# Side-chain changes in a minibinder for TerB

The starting design is a 71-residue minibinder with four helices, and it has no reliably predicted way of sitting on its target, the tellurite resistance protein TerB from Flavobacteriaceae. Nothing here rests on binding measurements: every structure and outcome is computed.

Target sequence: MKNNHKNWTKEELKIYILLACAKADDEISPEEIEVIQLKSPHELFEKIYDEFKEDKKKKRLKKIESAIRFHRYGAIELIELRNDIFKVYMADNLICKKEKYLDNILNNIIY

Starting design: DLAEILIKFFRVMFDGDEDDVIEALFEILSNFGFSDEEAKKILEKVDENHYIQVLLQLLERIARYEERREQ

This is the structural model for those sequences.
């Protein structure tokens, strides 16, 4: 068993996070795989996916939390990560129609 | 710091039950200055299946706010 997550780059960590988001529904669809692969070099994706498949659900969260603490995130990096996560969720489900409803709620909160 | 906010988001998204999600959303809304009562009203209007979308939109708003402050 390897603790490679302590040495992940931000790109490797992002791949692992996106896989975890996609697996939340028990299966990773071909559409979700395609979205994640387009965001990463093929060799990095295969390396991280092999480790991801070996990990149990609880282990995955602990790896993500630990790896995040080795990095510092700026605002632009968080926006890009949020957009990538959103694309993974949209590839697997039909949540777009409710996004304007949530946006209206959040606008009333923040502004 | 942004890393700790991100960790809290992922705890809710991946390992949270409904109560954990609600608690995390209250904590995040409190960071924006909303009372517990205001946060409750907001969460009552959001379908439980859409708490992740609310978290993602809050993350985007936090990131954009910090971007403006850095300029």
């Amino acid at each position: 068993m390897k603790n490679n997550h302590k040495n992940w780059t931000k790109e490797e960590l992002k791949i692992y996070i996106l896989l975890a988001c996609a697996k939340a529904d028990d299966e990773i669809s071909p559409e979700e795989i395609e979205v994640i692969q387009l965001k990463s070099p093929h060799e990095l994706f295969e390396k991280i996916y092999d480790e991801f498949k070996e990990d149990k659900k609880k282990k995955r969260l602990k790896k993500i939390e630990s790896a995040i603490r080795f990095h510092r995130y700026g605002a632009i990096e968080l926006i890009e990560l949020r957009n990538d996560i959103f694309k993974v969720y949209m590839a697997d489900n039909l949540i777009c129609k409710k996004e304007k409803y949530l946006d209206n709620i959040l606008n009333n909160i923040i502004y | 710091d942004l890393a700790e906010i991100l960790i809290k988001f992922f705890r809710v998204m991946f390992d949270g039950d409904e109560d954990d999600v609600i608690e995390a959303l209250f904590e995040i809304l409190s960071n924006f200055g909303f009372s517990d009562e205001e946060a409750k009203k907001i969460l009552e209007k959001v379908d439980e299946n859409h708490y992740i979308q609310v978290l993602l939109q809050l993350l985007e708003r936090i990131a954009r706010y910090e971007e403006r402050r850095e300029q």

Each mutant is made from the running best and compared with it. Its mutations are carried forward only if it becomes the new running best.

## Helix 1 and its neighbors

The first mutant changes A to N at position 3, in helix 1, and K to R at position 40, in helix 3. Without a settled pose, neither old residue has identifiable partners. The result is a predicted gain, and this mutant becomes the running best. Binder N3 lies against target I68 and hydrogen-bonds to the backbone of target I68, H71 and Y73, while binder R40 makes no lasting contact. An amide can bond to exposed backbone as a methyl group cannot, so position 3 is the likelier cause, though it is not tested alone.

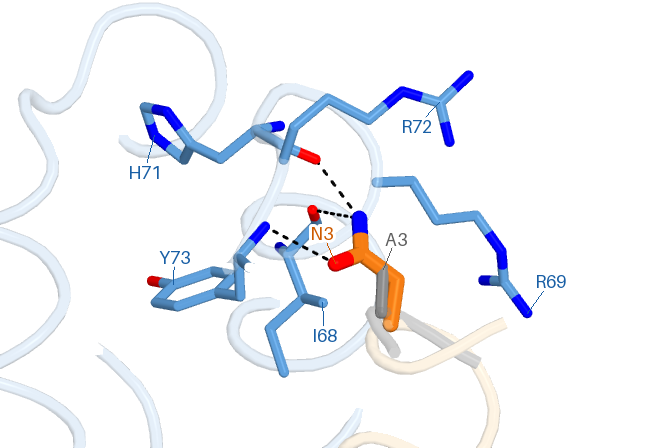
A to N at binder position 3 near target I68, H71 and Y73, with the old side chain gray, the new one orange and target residues blue. Throughout, dashed lines are the polar contacts of just the one model drawn; the text counts only contacts that most of the models share.

Next come F to M at position 14, I to R at 52 and I to V at 62. Binder F14, in helix 1, rests on target A20, C21 and I64; in helix 4, I52 touches target Y89 and I62 has no regular partner. Predicted binding stays about level. The flexible methionine trades target C21 for R60 and L61, apparently an even exchange, and neither of the other new residues engages the target.

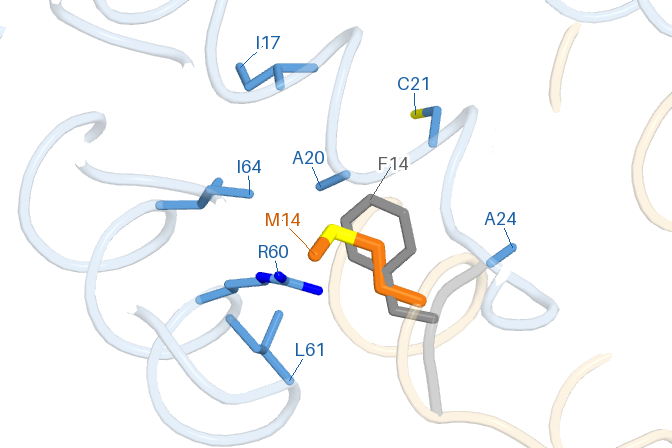
F to M at binder position 14, among target A20, C21, R60, L61 and I64.

Another mutant has just F to M at position 14 and I to R at 52, replacing the same contacts around target C21 and Y89. Again no real change is predicted. The methionine settles as before and the arginine finds no partner, which suggests that the valine at 62 was masking nothing.

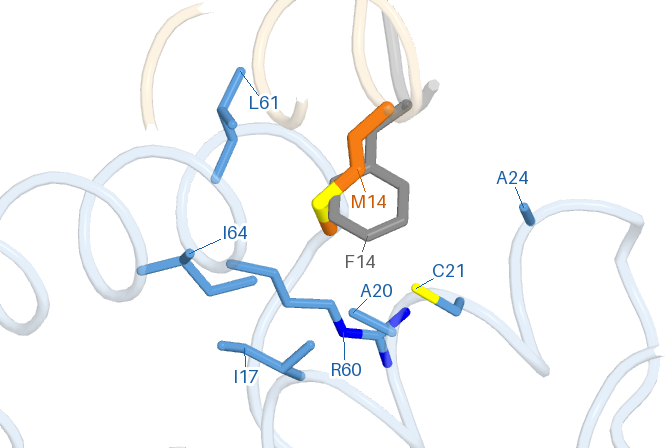
F to M at binder position 14, beside target A20, R60, L61 and I64.

F to L at position 10 is paired with L to I at 58. The helix 1 phenylalanine spans target I17, I64, I68 and I85, and the helix 4 leucine meets target L106. This mutant is expected to bind about as well as the running best. The new leucine keeps only target I17 and the isoleucine just grazes L106, so the lost packing seems dispensable.

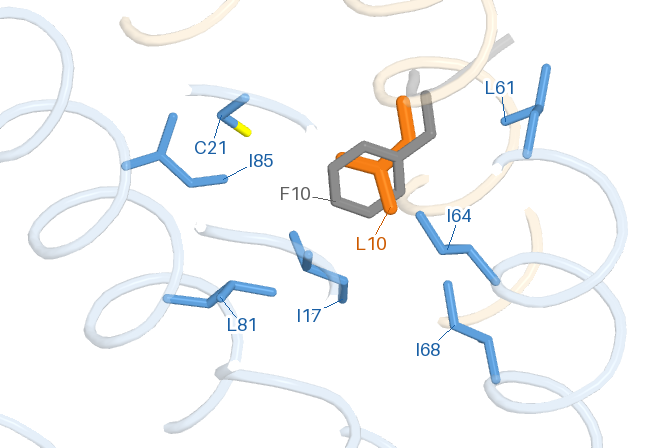
F to L at binder position 10, with target I17, I64, I68 and I85.

E to M at position 4 accompanies F to M at 14 and I to V at 42. Binder E4 forms a salt bridge with target R69, F14 occupies the patch around target A20, and I42, in helix 3, leans on target I109. The prediction shows neither gain nor loss. Binder M4 scarcely reaches R69, V42 retains I109, and M14 adds a backbone hydrogen bond to target K57. The salt bridge appears not to be essential.

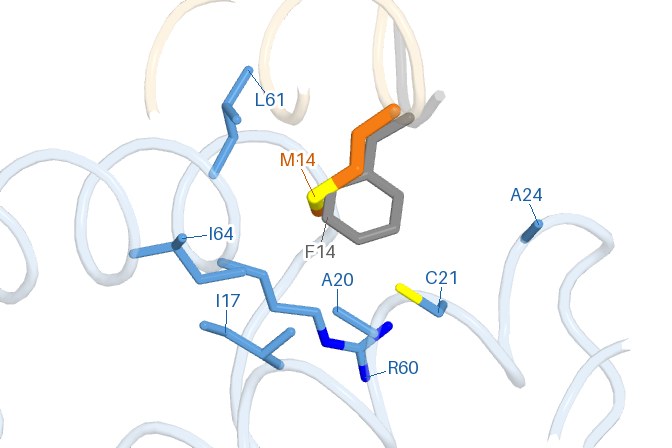
F to M at binder position 14, facing target A20, R60, L61 and I64.

## Helix 4 and the flanks of the interface

E to A at position 4 comes with L to A at 56. Binder E4 pairs with target R69, while L56, in helix 4, lies against target R82, I85 and F86 and makes a backbone hydrogen bond to R82. This mutant is expected to be a weaker binder, and its pose becomes uncertain. Since methionine was tolerated at position 4, the likelier culprit is the gap left by shortening the leucine.

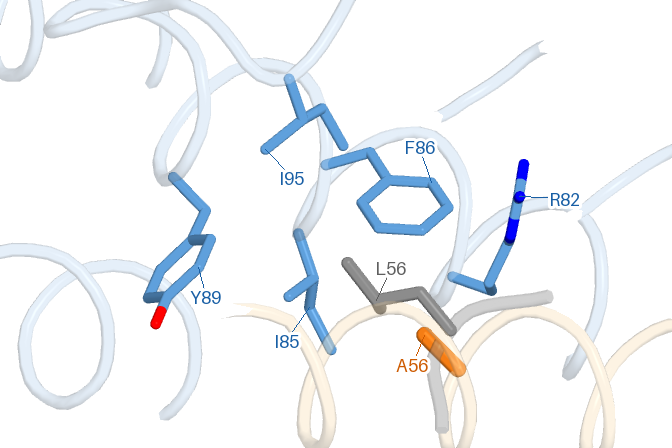
L to A at binder position 56, near target R82, I85 and F86.

F to M at position 14 now joins H to D at 50 and E to A at 67, the latter two in helix 4. The old residues touch, respectively, the target's A20 patch, its C96 and K98, and its A75. A predicted gain makes this the running best. Binder D50 forms a salt bridge with target K98 and meets L102, M14 packs as before, and A67 only brushes target A75 and I76. The new charge pair is a plausible explanation, as earlier methionine mutants were neutral, but no mutation is isolated.

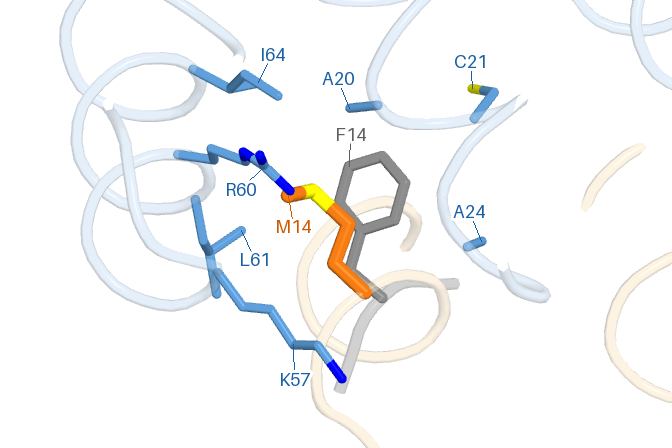
F to M at binder position 14, surrounded by target A20, R60, L61 and I64.

The following mutant has D to Y at position 15, E to M at 60 and A to K at 63. Binder D15, in the loop after helix 1, pairs with target K58. On helix 4, E60 forms a salt bridge with target R82, and A63 sits against target L78 and I79. The predicted loss is large, and no dependable pose remains. Removing two acidic partners while placing a lysine at a hydrophobic patch near R82 could account for it.

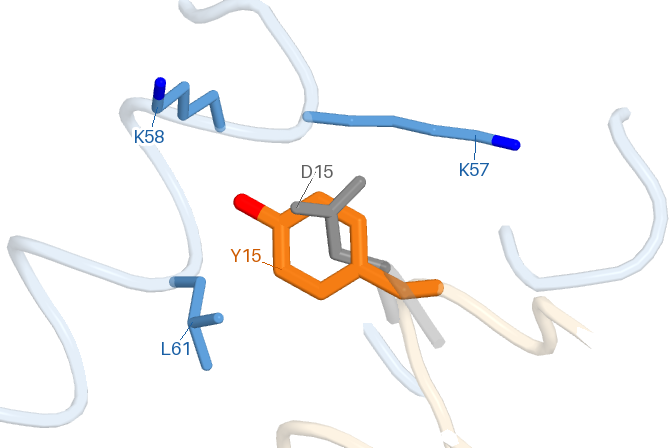
D to Y at binder position 15, near target K57, K58 and L61.

D to Y at position 15 is then combined with F to M at 10, replacing the partner of target K58 and the ring spanning target I17, I64, I68 and I85. Binding is predicted to be essentially unchanged. The tyrosine lies on target K57 and L61, and the methionine on target I17, C21 and I64. This tolerance points to positions 60 and 63 as the source of the preceding loss.

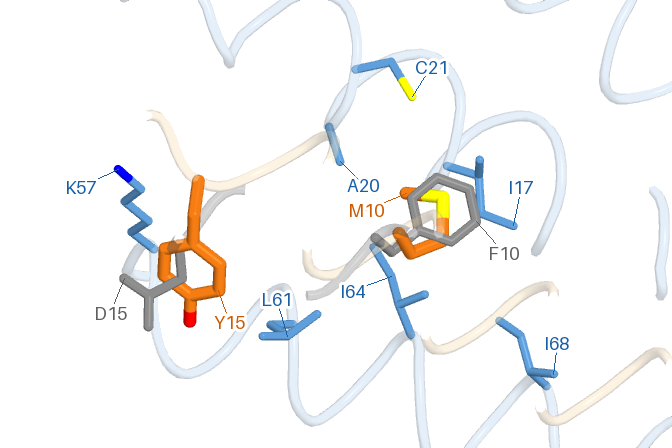
F to M at binder position 10 and D to Y at 15, with target I17, C21, K57, L61 and I64.

I to V at position 42 is tried with Q to K at 57. The isoleucine touches target I109; the helix 4 glutamine hydrogen-bonds to target E99 and lies along L102 and L106. The predicted effect is neutral. The valine keeps its contact, and the lysine forms salt bridges with target E99 and D103 but also approaches target R82. Attraction and repulsion may cancel here.

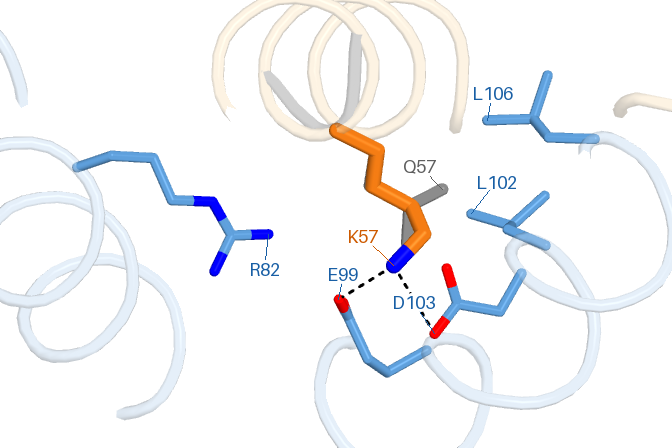
Q to K at binder position 57, among target R82, E99, D103 and L106.

## Around target residues 68 to 89

D to H at position 1 comes with A to Q at 67. The binder's N-terminal aspartate grazes target R72, and the alanine grazes target A75 and I76. A weaker binder is expected. The histidine has no stable partner, the glutamine rests on target A75, and binder N3 shifts toward the backbone of target I68 and H71. That shift also occurred in a neutral mutant, so the contacts leave the loss unexplained.

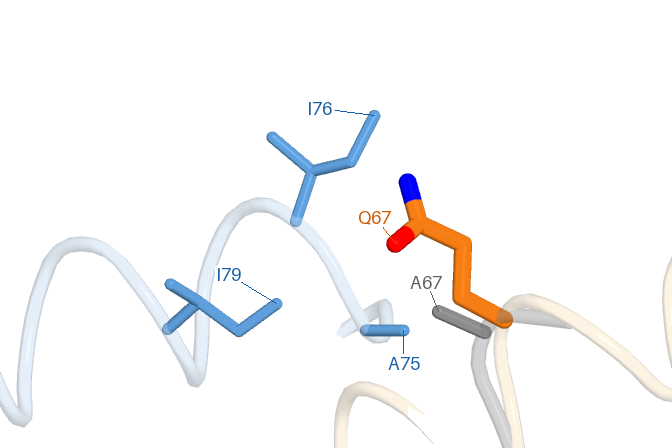
A to Q at binder position 67, beside target A75 and I76.

N to Y at position 3 is made alone. The asparagine nestles against target I68, R72 and Y73 and hydrogen-bonds to the Y73 backbone. This is a predicted loss, with no reliable pose. The ring is probably too large for this corner and unable to reproduce the amide's bonding.

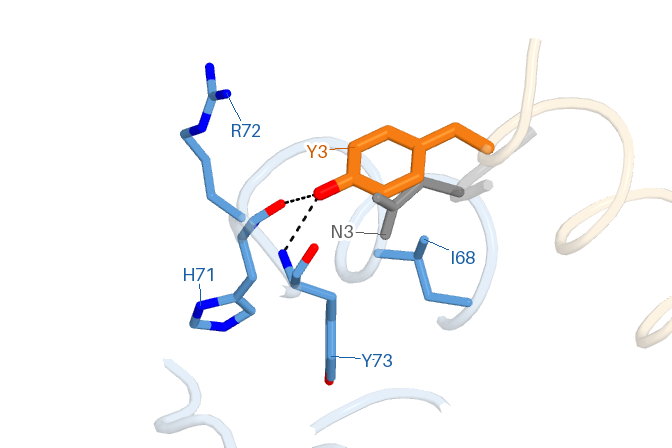
N to Y at binder position 3, near target I68, R72 and Y73.

R to N at position 11, A to W at 63 and E to L at 66 arrive together. The helix 1 arginine touches target L61 and pairs with E65, though close to target R69. The alanine meets target L78 and I79, and the glutamate skims target A75. The mutant is expected to be a weaker binder. Binder N11 keeps L61 but offers E65 only a hydrogen bond, W63 extends to target R82, and L66 remains peripheral. The lost salt bridge or crowding by tryptophan could be responsible.

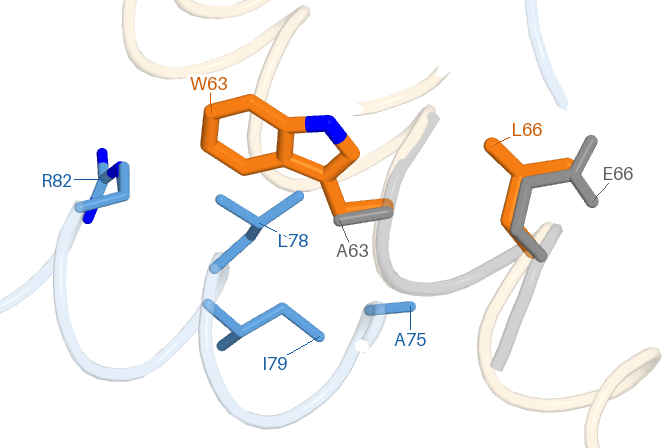
A to W at binder position 63 and E to L at 66, with target A75, L78, I79 and R82.

E to D at position 4 is paired with L to K at 56. The glutamate's partner is target R69, and the leucine rests on target R82, I85 and Y89. A large predicted loss follows, and the pose is no longer well defined. Aspartate preserves the charge at position 4, so suspicion falls on the lysine, which would bring positive charge into a mostly hydrophobic site beside an arginine.

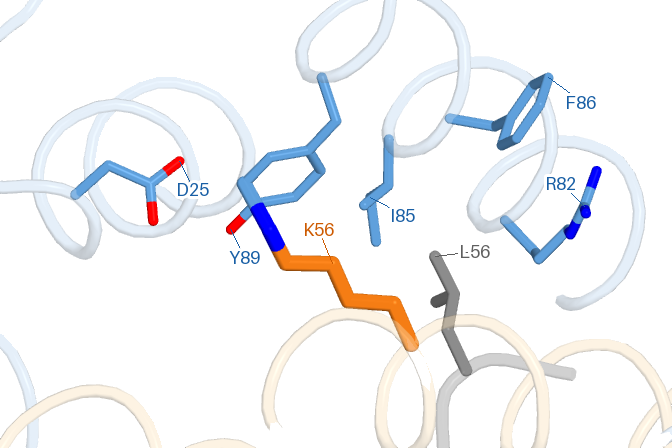
L to K at binder position 56, near target R82, I85, F86 and Y89.

D to E at position 1 and E to D at 60 both conserve charge. The old residues lightly touch target R72 and form a salt bridge with target R82, respectively. The outcome is a predicted loss. Binder E1 has no consistent contact, and D60 still touches R82 but loses the salt bridge, probably because it is one carbon shorter.

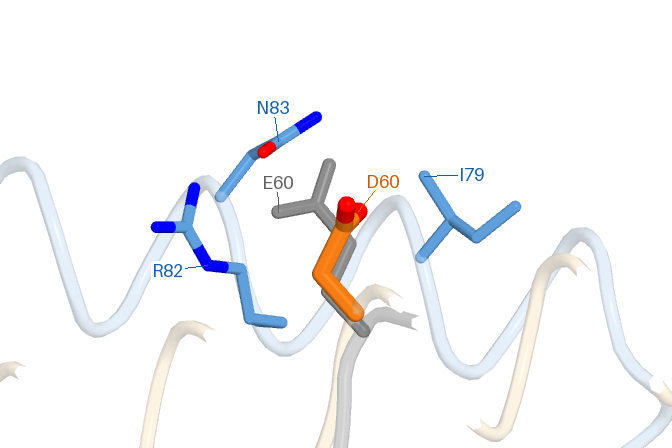
E to D at binder position 60, opposite target R82.

## The target's C-terminal helix and the central patch

F to L at position 32, in helix 2, is a single mutation of a residue that leans on target I110. It is expected to give a stronger binder and becomes the running best. The leucine makes no persistent target contact, but binder I42 now reaches target L106 and binder Q57 meets target D103. The benefit may be indirect, with the smaller side chain letting the helices settle differently.

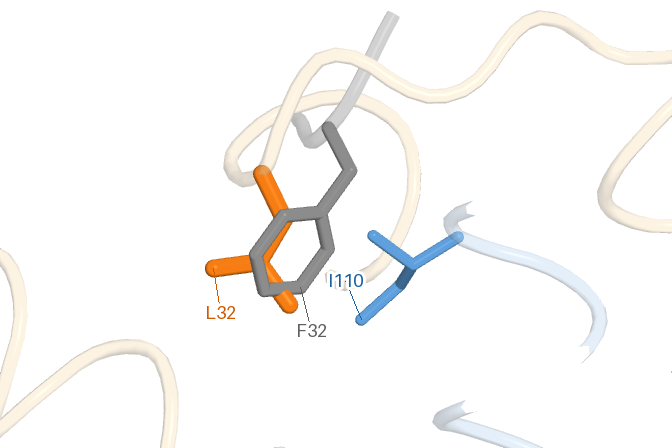
F to L at binder position 32, near target I110.

F to Q at position 34 accompanies Q to Y at 53. The loop phenylalanine covers target I109 and I110; the helix 4 glutamine hydrogen-bonds to target E99 and the I95 backbone and touches L102. With a predicted gain, this mutant takes over as the running best. Binder Q34 keeps only I109, whereas Y53 packs against target F86, I95, E99 and L102 and hydrogen-bonds to D103. A ring with a polar tip suits this mixed surface and may explain the gain, though the two mutations are not separated.

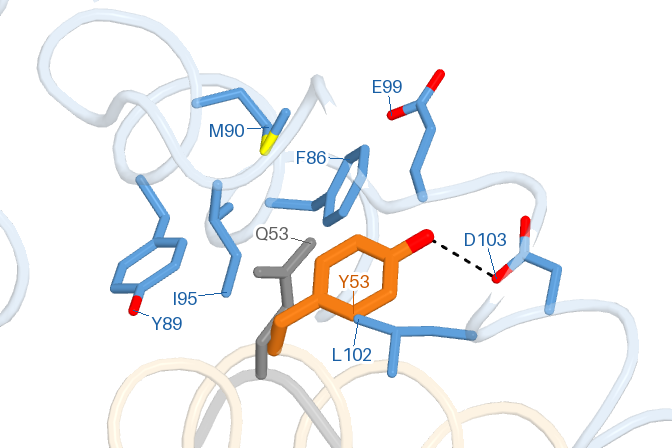
Q to Y at binder position 53, among target F86, I95, E99, L102 and D103.

F to L at position 10 is combined with I to R at 52. The phenylalanine now touches target I17, C21, I64, I68 and I85, and the isoleucine touches target Y89. This mutant is expected to be a stronger binder and is carried forward as the running best. The leucine retains only I17, while the arginine lies on Y89 and forms a salt bridge with target D25. Both mutations appeared earlier in neutral mutants, where the arginine had no partner, so their value may depend on the surrounding changes.

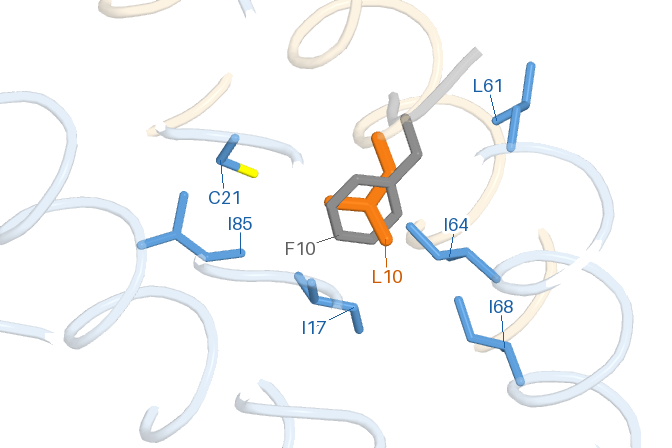
F to L at binder position 10, with target I17, C21, I64, I68 and I85.

L to F at position 59, in helix 4, is made alone, replacing a leucine that rests on target L78 and R82. The predicted loss is large. The ring touches the same residues, but binder F9 loses target I85, binder M14 loses target R60, and binder D15 loses its salt bridge, now with target K57. The extra bulk probably displaces helix 1.

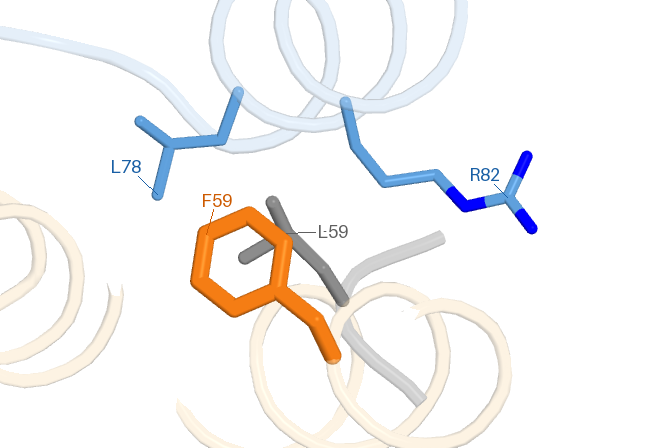
L to F at binder position 59, against target L78 and R82.

## What TerB wants from a binder

The overall best is the running best that added L10 and R52. It also carries N3, M14, L32, Q34, R40, D50, Y53 and A67, has a well-defined modelled interface, and is expected to be a far stronger binder than the start.

Final design: DLNEILIKFLRVMMDGDEDDVIEALFEILSNLGQSDEEARKILEKVDENDYRYVLLQLLERIARYEARREQ

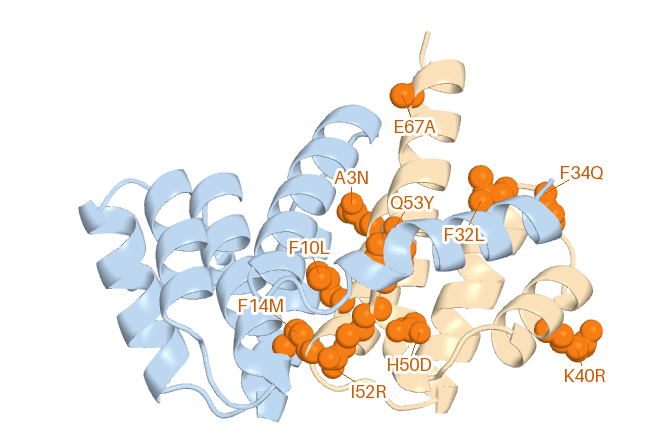
The final complex, with the target pale blue, the binder pale orange and side chains that differ from the start as orange spheres.

The predictions favor an interface carried mainly by binder helices 1 and 4. Helix 1 does best with a compact amide at position 3 for the target backbone around I68 and Y73, followed by hydrophobic side chains, with some latitude at 10 and 14. On helix 4, leucine is favored at 56 and 59, and alanine at 63, facing the target surface from L78 to Y89.

Around this core, the favored designs match the target's charges: binder R11 with target E65, D50 with K98, R52 with D25, and a full-length glutamate at 60 with R82. Tyrosine at binder position 53 suits the pocket between target F86 and D103, and position 32 prefers leucine to phenylalanine. Most of these preferences are inferred from combined mutations.

The clearest things to avoid, according to the predictions, are tyrosine at binder position 3 and phenylalanine at 59. Mutants that shrink or charge position 56, enlarge 63, or remove the salt bridge at 60 also bring predicted losses.